Q: The target is an Asp23/Gls24 family envelope stress response protein from Nocardioidaceae, perhaps just one domain of it. Its binding site is awkward: greasy and aromatic surface on strands and a helix, ringed by arginines and acidic residues. A binder must cover the greasy part while satisfying charges of both signs. The two chains are these.
Target sequence: MTEDQERRAADAAMLPIVASLGPAGVLGAHWLPDRAGTPVVWIRTATEAGRVAVESYAWVRPQVQVILARLGLPPDKVLALRLEVTSAEAEDRLFEE
Starting nanobody: QVQLVESGGGLVQAGGSLRLSCAASRSDVNFNSMGWYRQAPGKQRELVADIYYGGSTNYADSVKGRFTIARDNAKNTAYLQMNSLKPEDTAVYYCNAIFPFRLGRQLWGQGTQVTVSS

Backbone model:
Amino acid sequence: MTEDQERRAADAAMLPIVASLGPAGVLGAHWLPDRAGTPVVWIRTATEAGRVAVESYAWVRPQVQVILARLGLPPDKVLALRLEVTSAEAEDRLFEE
Amino acid sequence: QVQLVESGGGLVQAGGSLRLSCAASRSDVNFNSMGWYRQAPGKQRELVADIYYGGSTNYADSVKGRFTIARDNAKNTAYLQMNSLKPEDTAVYYCNAIFPFRLGRQLWGQGTQVTVSS
């Protein structure tokens, strides 16, 4: 799988990831691998309390991995996934004066 | 609002060392990556080094083995240790940070001058 094909497959997985994690308070997801190709998914909650809660759920990372695998990402990348969480509340403070 | 504040630049003789620091004004913001770019007069800005939230690093070929980047995520601070400095390292060094959900909006520092005398 080329890097471009992998990126497109990973980007396509973000919608079902958000849909699956919506009940846990997740509003967004981005595929953001590092320059070495380490697979990283950032997920975004509305509030900081939601971020802390999502980080406490052991089931979230495996659920993201299942979705990535279903969309065709290679098993080695799925197993190596880093999952990072942020909140809209934290980011929105950047744009308030 | 979030600002990147750079420090540690200056004048140094060839073979010397400098340590640059870049601190975000707020620690509650998570950056996907932080890094350093440099621009010499008449040249394009080039990546020197960057470091991702998870600790993965990347270096320009011209600085590998001489420069080391590190990051303290709790303080949203990046450090660039520059050893074995050469006159061709002379440039304005800019700190940069990229958000995980505002990818089109990068933060840039004001720049700090590094001058390496021959």
How does the nanobody meet that surface?

A: Residues are counted straight along each chain, not by an antibody scheme. The binder's F101, in CDR3, lies across the target's strand residues G28, A29, H30, W42, I43 and R44, and also reaches T86 and E91. In CDR2, the binder's D50 forms a salt bridge with the target's R35, while CDR1 and the rest of CDR3 face the helix residues R93, L94 and F95. Everything said here about structure or binding is a computed prediction, not a laboratory measurement.

Q: Take the double mutation N32A, Y52T. In CDR1, the binder's N32 touches the target's L32 and hydrogen-bonds to its W42; in CDR2, Y52 rests against the target's D34 and R35. In which direction does the pair push predicted binding?

A: Downward. The current lead stays as it is. The model finds no trustworthy placement for this mutant, so its new contacts can't be read. Both mutations trim side chains that touch the target, which may cost contact, but their effects can't be separated.

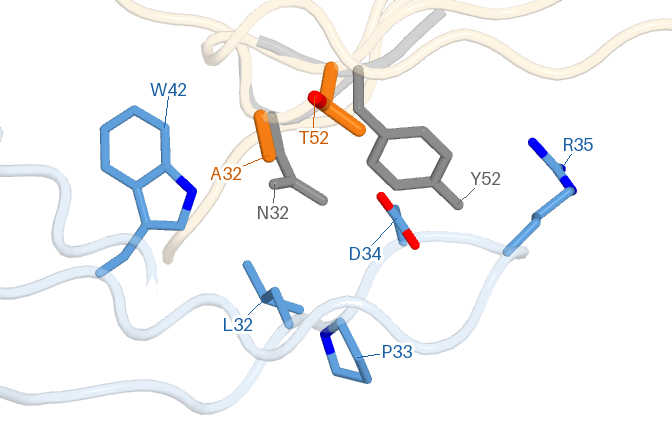
Close-up of N32A and Y52T, with the old side chains in gray, the new ones in orange and the target's L32, P33, D34, R35 and W42 in blue. Here and below, any dashes link polar atoms that lie close in one sampled model; a bond that most other predictions lack is treated as absent in the text.

Q: Next, R26Q with P100F. The binder's R26, in CDR1, hydrogen-bonds to the backbone of the target's R93, though the two like charges sit close. P100, in CDR3, touches the target's W42 and gives a backbone hydrogen bond to H30. True or false: relative to the current lead, the pair is predicted to favor binding?

A: False; it is predicted to disfavor binding, and the lead is kept. Again no reliable pose emerges. Relieving the arginine clash on paper doesn't rescue the mutant, and a bulky F100 may fit poorly where a compact proline sat. Which change matters more is unknown.

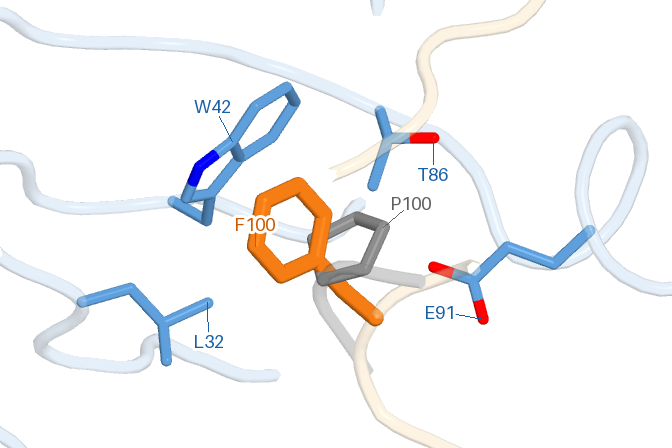
Close-up of P100F beside the target's L32, W42, T86 and E91.

Q: Consider G54L, F101M. The binder's G54, in CDR2, only grazes the target's R82, whereas F101 has the broad strand contact described above. If the binder carried both, would its predicted binding get stronger?

A: No, it would weaken instead, so the mutant is dropped. Its pose is too uncertain to show what M101 or L54 touches. Losing the aromatic ring at position 101 is one plausible cause, but G54L comes along with it.

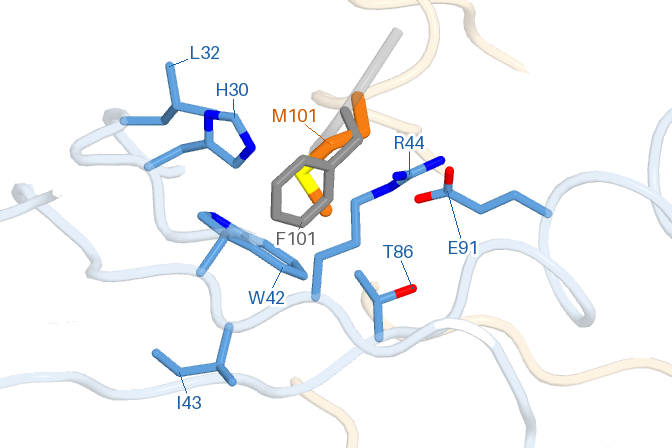
Close-up of F101M beside the target's H30, L32, W42, I43, R44, T86 and E91.

Q: Now a single mutation in CDR2: N58K. The binder's N58 lies against the target's R35. Would the change help or hurt the predicted interaction?

A: Hurt. The lead is unchanged. No dependable contacts are available for K58, but the likely objection is simple: lysine brings a positive charge towards an arginine that is already positive.

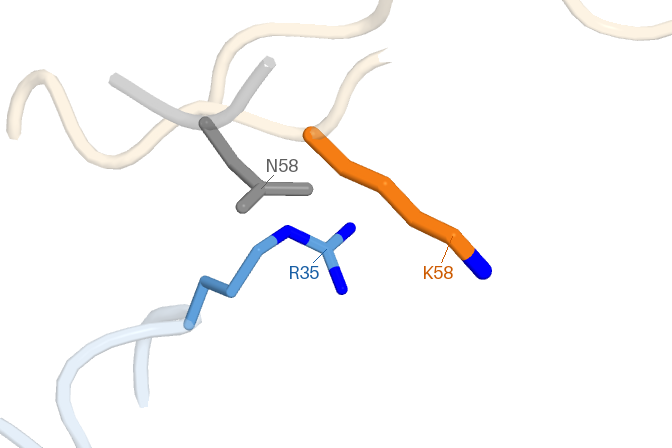
Close-up of N58K beside the target's R35.

Q: What about F101I, R102M, both in CDR3? The binder's F101 covers the strand patch, and its neighbor R102 pairs with the target's D92 and touches F95. Would this variant outcompete the current lead for the target?

A: Plausibly it would lose, by the predictions, and the lead stays. The modelled pose is not firm enough to list new contacts. Isoleucine is greasy but smaller than phenylalanine and not aromatic, and R102M also gives up a charge; either could contribute.

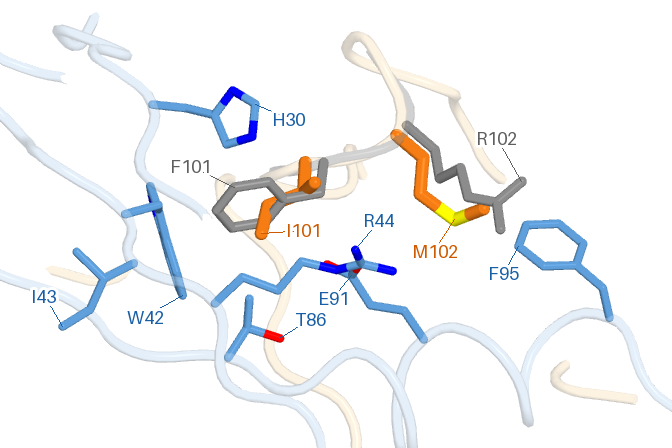
Close-up of F101I and R102M beside the target's H30, W42, I43, R44, T86, E91 and F95.

Q: Then D50Y, R102F. The binder's D50, in CDR2, forms the salt bridge with the target's R35; R102, in CDR3, forms the one with D92 and also touches F95. What does the pair do to the predicted strength of the complex?

A: Weakens it, so neither mutation is carried forward. The mutant's own placement is unclear. Both mutations swap a charged side chain for an aromatic one, so two salt bridges are probably forfeited at once, with no way to apportion the loss.

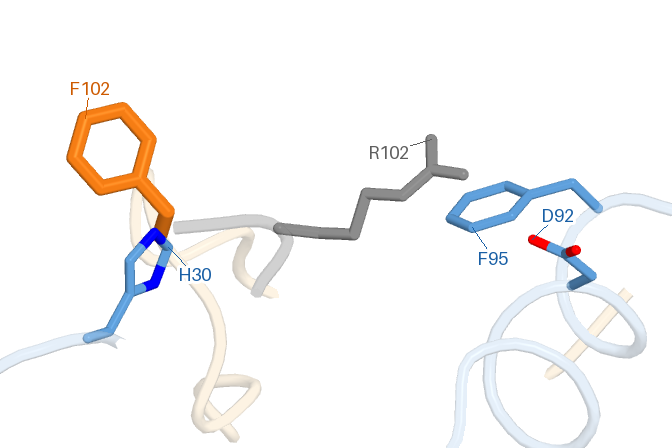
Close-up of R102F, laid onto the earlier design's pose, beside the target's H30, D92 and F95.

Q: Try D28N, Y52A. The binder's D28, in CDR1, makes a salt bridge with the target's R93, and Y52, in CDR2, touches D34 and R35. In which direction does this push predicted binding?

A: Downward, and the lead holds. No settled pose shows what replaces the old contacts. Alanine removes nearly all of the tyrosine side chain, and asparagine removes a charge, but the pair leaves open which change does the damage.

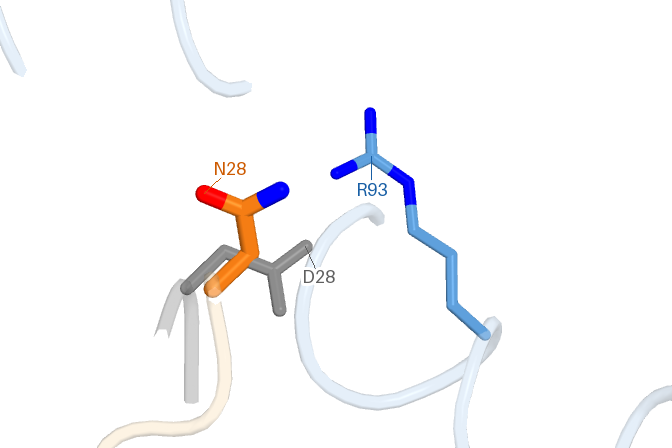
Close-up of D28N, laid onto the earlier design's pose, beside the target's R93.

Q: D28 comes up again in D28G, Q106E. It still has its salt bridge with the target's R93, while the binder's Q106, in CDR3, has no steady contact with the target. True or false: the pair is predicted to favor binding?

A: True, and by a large margin. This mutant becomes the current lead. G28 merely brushes the target's A90, and E106 still touches nothing steadily. Elsewhere, the binder's Q1 now reaches the target's F95, and R26 gains a hydrogen bond to the backbone of E96 while its crowding with R93 disappears. Less charge crowding around R93 may help, but these contacts hardly account for so large a gain, and the credit can't be divided.

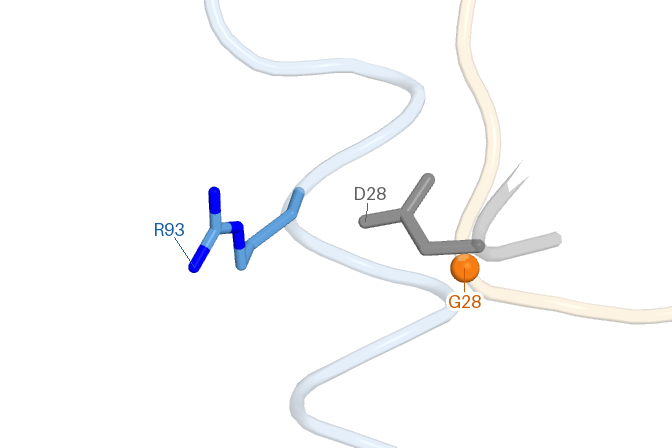
Close-up of D28G beside the target's R93.

Q: On that lead, take L103G. The binder's L103, in CDR3, sits against the target's H30 and L32. If the binder carried glycine there, would its predicted binding get stronger?

A: No, it would weaken instead, and L103 stays. G103 keeps no steady contact with the target. With this mutation on its own, the likely reason is the loss of a greasy side chain that was covering H30 and L32.

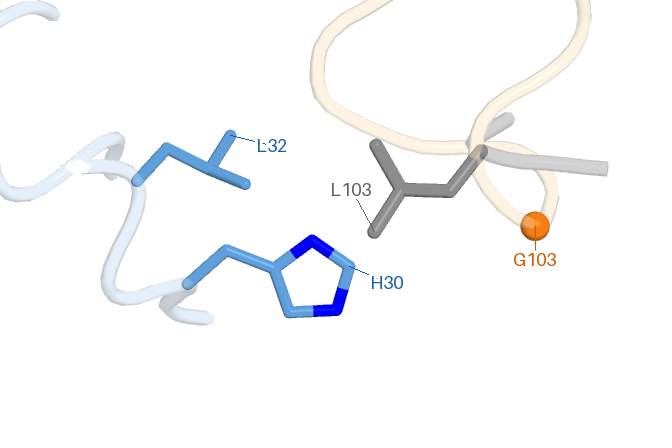
Close-up of L103G beside the target's H30 and L32.

Q: N58 returns, now as N58E. The binder's asparagine touches the target's R35, and glutamate would bring a negative charge to that arginine. Would it help or hurt the predicted interaction?

A: Hurt. The lead keeps N58. E58 still touches R35, yet the opposite charge earns no predicted benefit. The listed contacts don't explain why.

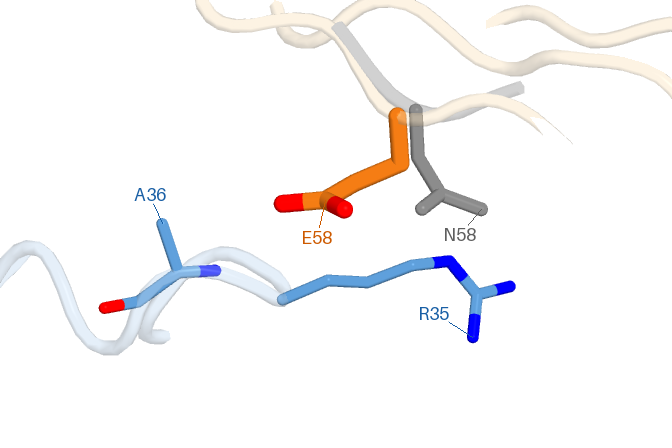
Close-up of N58E beside the target's R35 and A36.

Q: What of F101M alone? The binder's F101 still spans the target's G28, A29, H30, W42, I43, R44, T86 and E91. Would this variant outcompete the current lead?

A: Plausibly it would lose, and the predicted drop is large, so F101 is retained. M101 holds on to only R44, T86 and E91, and the neighboring P100 loses its backbone hydrogen bond to H30. Methionine is greasy too, but it lacks the flat aromatic ring, which probably matters for covering this patch.

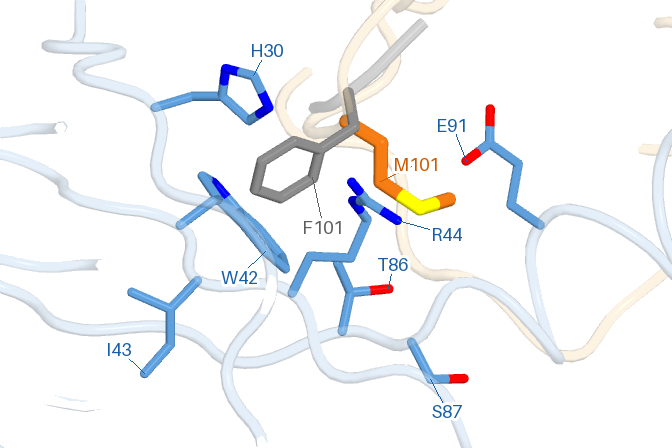
Close-up of F101M beside the target's H30, W42, I43, R44, T86, S87 and E91.

Q: Now I98T, R102S, both in CDR3. The binder's I98 has no steady contact with the target; R102 has its salt bridge with D92 and touches F95. What does the pair do to the predicted strength of the complex?

A: Strengthens it, and the double mutant becomes the current lead. Oddly, contacts get thinner: T98 still touches nothing steadily, S102 only skims F95, and R26 lets go of L94. The contacts therefore don't explain the gain, nor does the pair show which mutation brings it. The D92 salt bridge at least looks dispensable in this combination.

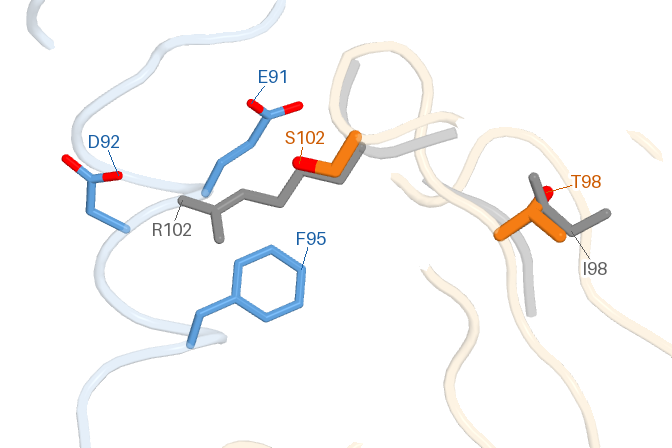
Close-up of I98T and R102S beside the target's E91, D92 and F95.

Q: Next, V29I, F101L. In CDR1, the binder's V29 rests on the target's L94; in CDR3, F101 covers G28, A29, H30, W42, I43, R44 and T86. In which direction does this push predicted binding?

A: Downward, a long way, and the lead is kept. I29 still meets L94, but L101 reaches only R44, T86 and E91. P100 loses its backbone hydrogen bond to H30, and L103 loses its contact there too. The shrunken contact at position 101 is the likelier culprit, though V29I is not tested separately.

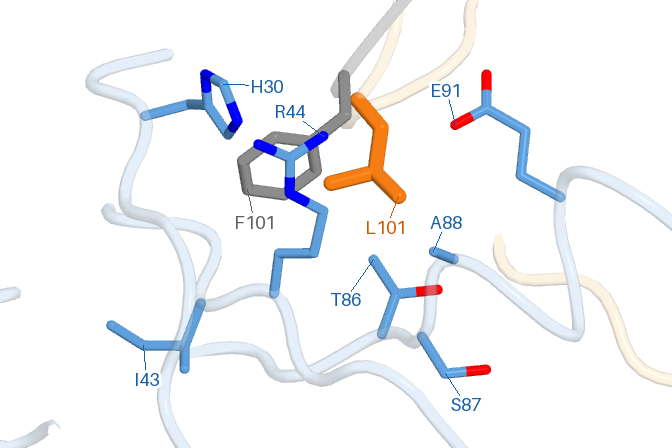
Close-up of F101L beside the target's H30, I43, R44, T86, S87, A88 and E91.

Q: Consider F99P, a single CDR3 mutation. The binder's F99 touches the target's L94 and F95. True or false: proline there is predicted to favor binding?

A: True. F99P joins the current lead. P99 keeps L94 but gives up F95. Meanwhile, in CDR1, S27 gains a backbone hydrogen bond to the target's R93, V29 touches R93, and N32 adds contact with W42. A smaller residue at 99 may let CDR1 sit closer, though that is only an inference.

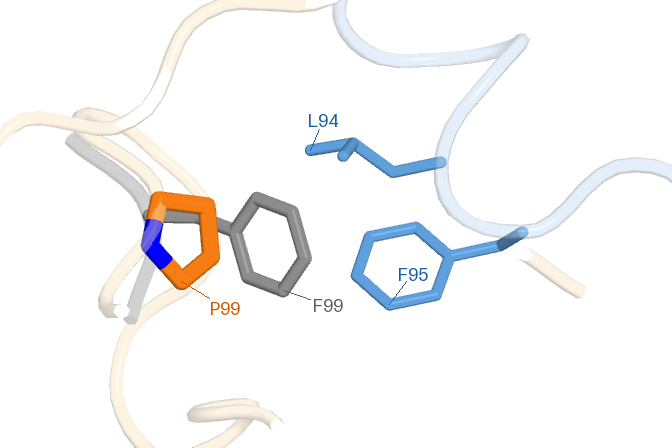
Close-up of F99P beside the target's L94 and F95.

Q: Then S33L, N58E. The binder's S33, in CDR1, has no steady contact with the target, and N58, in CDR2, touches R35. If the binder carried both, would its predicted binding get stronger?

A: No, it would stay about the same, so the lead is not replaced. L33 just grazes R35, and E58 still touches it. R26 gains a salt bridge with the target's E96, while D50 loses its contact with R35. Those changes may offset each other.

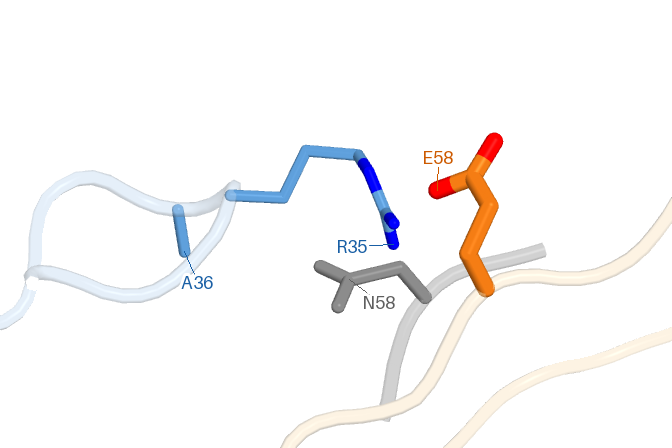
Close-up of N58E, from the S33L, N58E mutant, beside the target's R35 and A36.

Q: Pair N58E with L103G instead. The binder's N58 touches the target's R35, and L103 touches H30. Does that help or hurt the predicted interaction?

A: Hurt; the lead stays. E58 keeps R35 and adds a hydrogen bond to the backbone of A36, but G103 has no steady contact. S102 also loses a hydrogen bond to E91 and its contact with F95. The extra bond at 58 evidently doesn't compensate, and losing the leucine is a likely part of the cost.

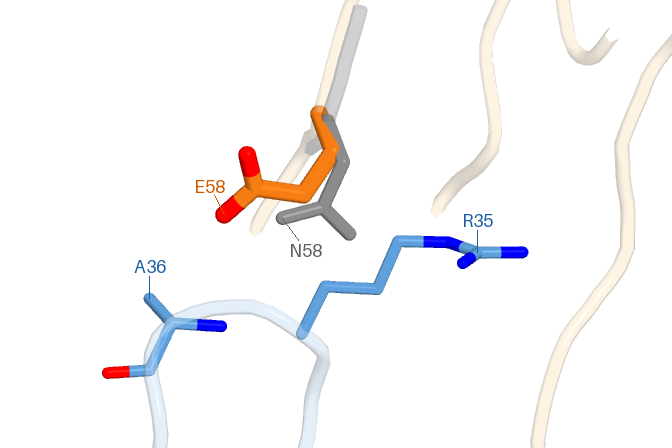
Close-up of N58E, from the N58E, L103G mutant, beside the target's R35 and A36.

Q: Now N32K, F101L. The binder's N32 touches the target's L32 and W42, with a hydrogen bond to W42; F101 has its full contact, from G28 through E91. Would this variant outcompete the current lead?

A: Plausibly it would lose, and badly, according to the predictions. Nothing is carried forward. K32 keeps L32 but drops W42. L101 touches H30, R44, T86 and E91, with a backbone hydrogen bond to E91, yet misses G28, A29, W42 and I43. CDR1 also loosens, as R26 loses E96 and S27 loses its bond to R93. Poorer cover of the greasy strands probably contributes, but the two mutations are not separated.

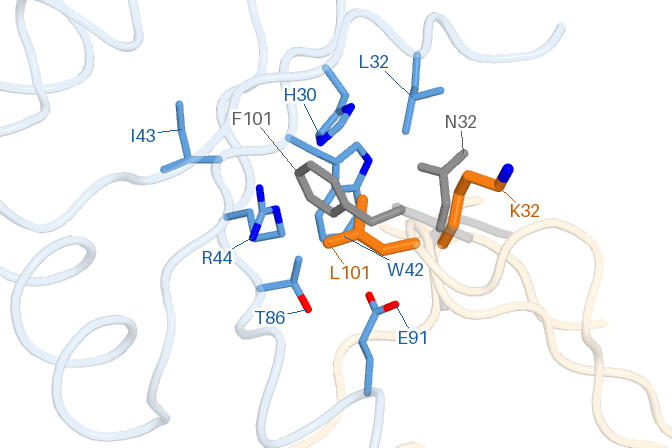
Close-up of N32K and F101L beside the target's H30, L32, W42, I43, R44, T86 and E91.

Q: And Y52K, R105I? The binder's Y52, in CDR2, touches the target's D34, and R105, in CDR3, touches F95. What does the pair do to the predicted strength of the complex?

A: Weakens it greatly, so the lead stands. K52 still touches D34 and I105 still touches F95, but D50 loses both its contact and its salt bridge with R35. Placing a positive lysine near R35 may disturb that pairing; R105I could also play a part.

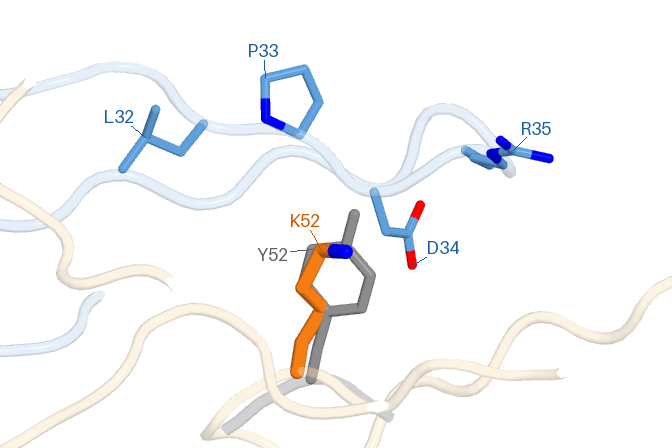
Close-up of Y52K beside the target's L32, P33, D34 and R35.

Q: Which design ends up as the best, and what does it carry?

A: The lead after F99P. It combines D28G, Q106E, I98T, R102S and F99P, and is predicted to bind far better than the start. Whether it truly binds is unknown.
Final nanobody: QVQLVESGGGLVQAGGSLRLSCAASRSGVNFNSMGWYRQAPGKQRELVADIYYGGSTNYADSVKGRFTIARDNAKNTAYLQMNSLKPEDTAVYYCNATPPFSLGRELWGQGTQVTVSS

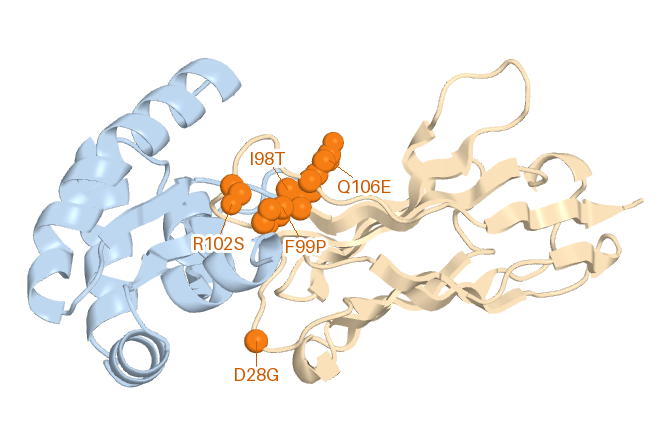
The whole final complex, with the target in pale blue, the binder in pale orange and the side chains that differ from the start as orange spheres.

Q: So what does this target want from a binder?

A: Above all, the predictions favor a large aromatic at position 101, over the target's strand patch around H30, W42 and I43. Methionine alone is far worse there, and isoleucine and leucine fare badly in combinations. Position 103 wants a greasy side chain against H30, since glycine loses that contact.

Around the target's R35, the predictions favor keeping D50 for its salt bridge and N58 as it is. Lysine at 58 is worse; glutamate is worse alone and no better than even alongside S33L. Y52 and N32 also look worth keeping, as every replacement tried is worse, though always with a second mutation.

Facing the helix, less can be more. Proline at 99 is favored over phenylalanine on its own evidence. Glycine at 28 and serine at 102 appear in improved pairs, despite losing salt bridges, so their individual worth remains open. What to avoid is shrinking or flattening out the greasy contacts at 101 and 103, adding positive charge near R35, and assuming that every new charge pair or hydrogen bond will pay for itself.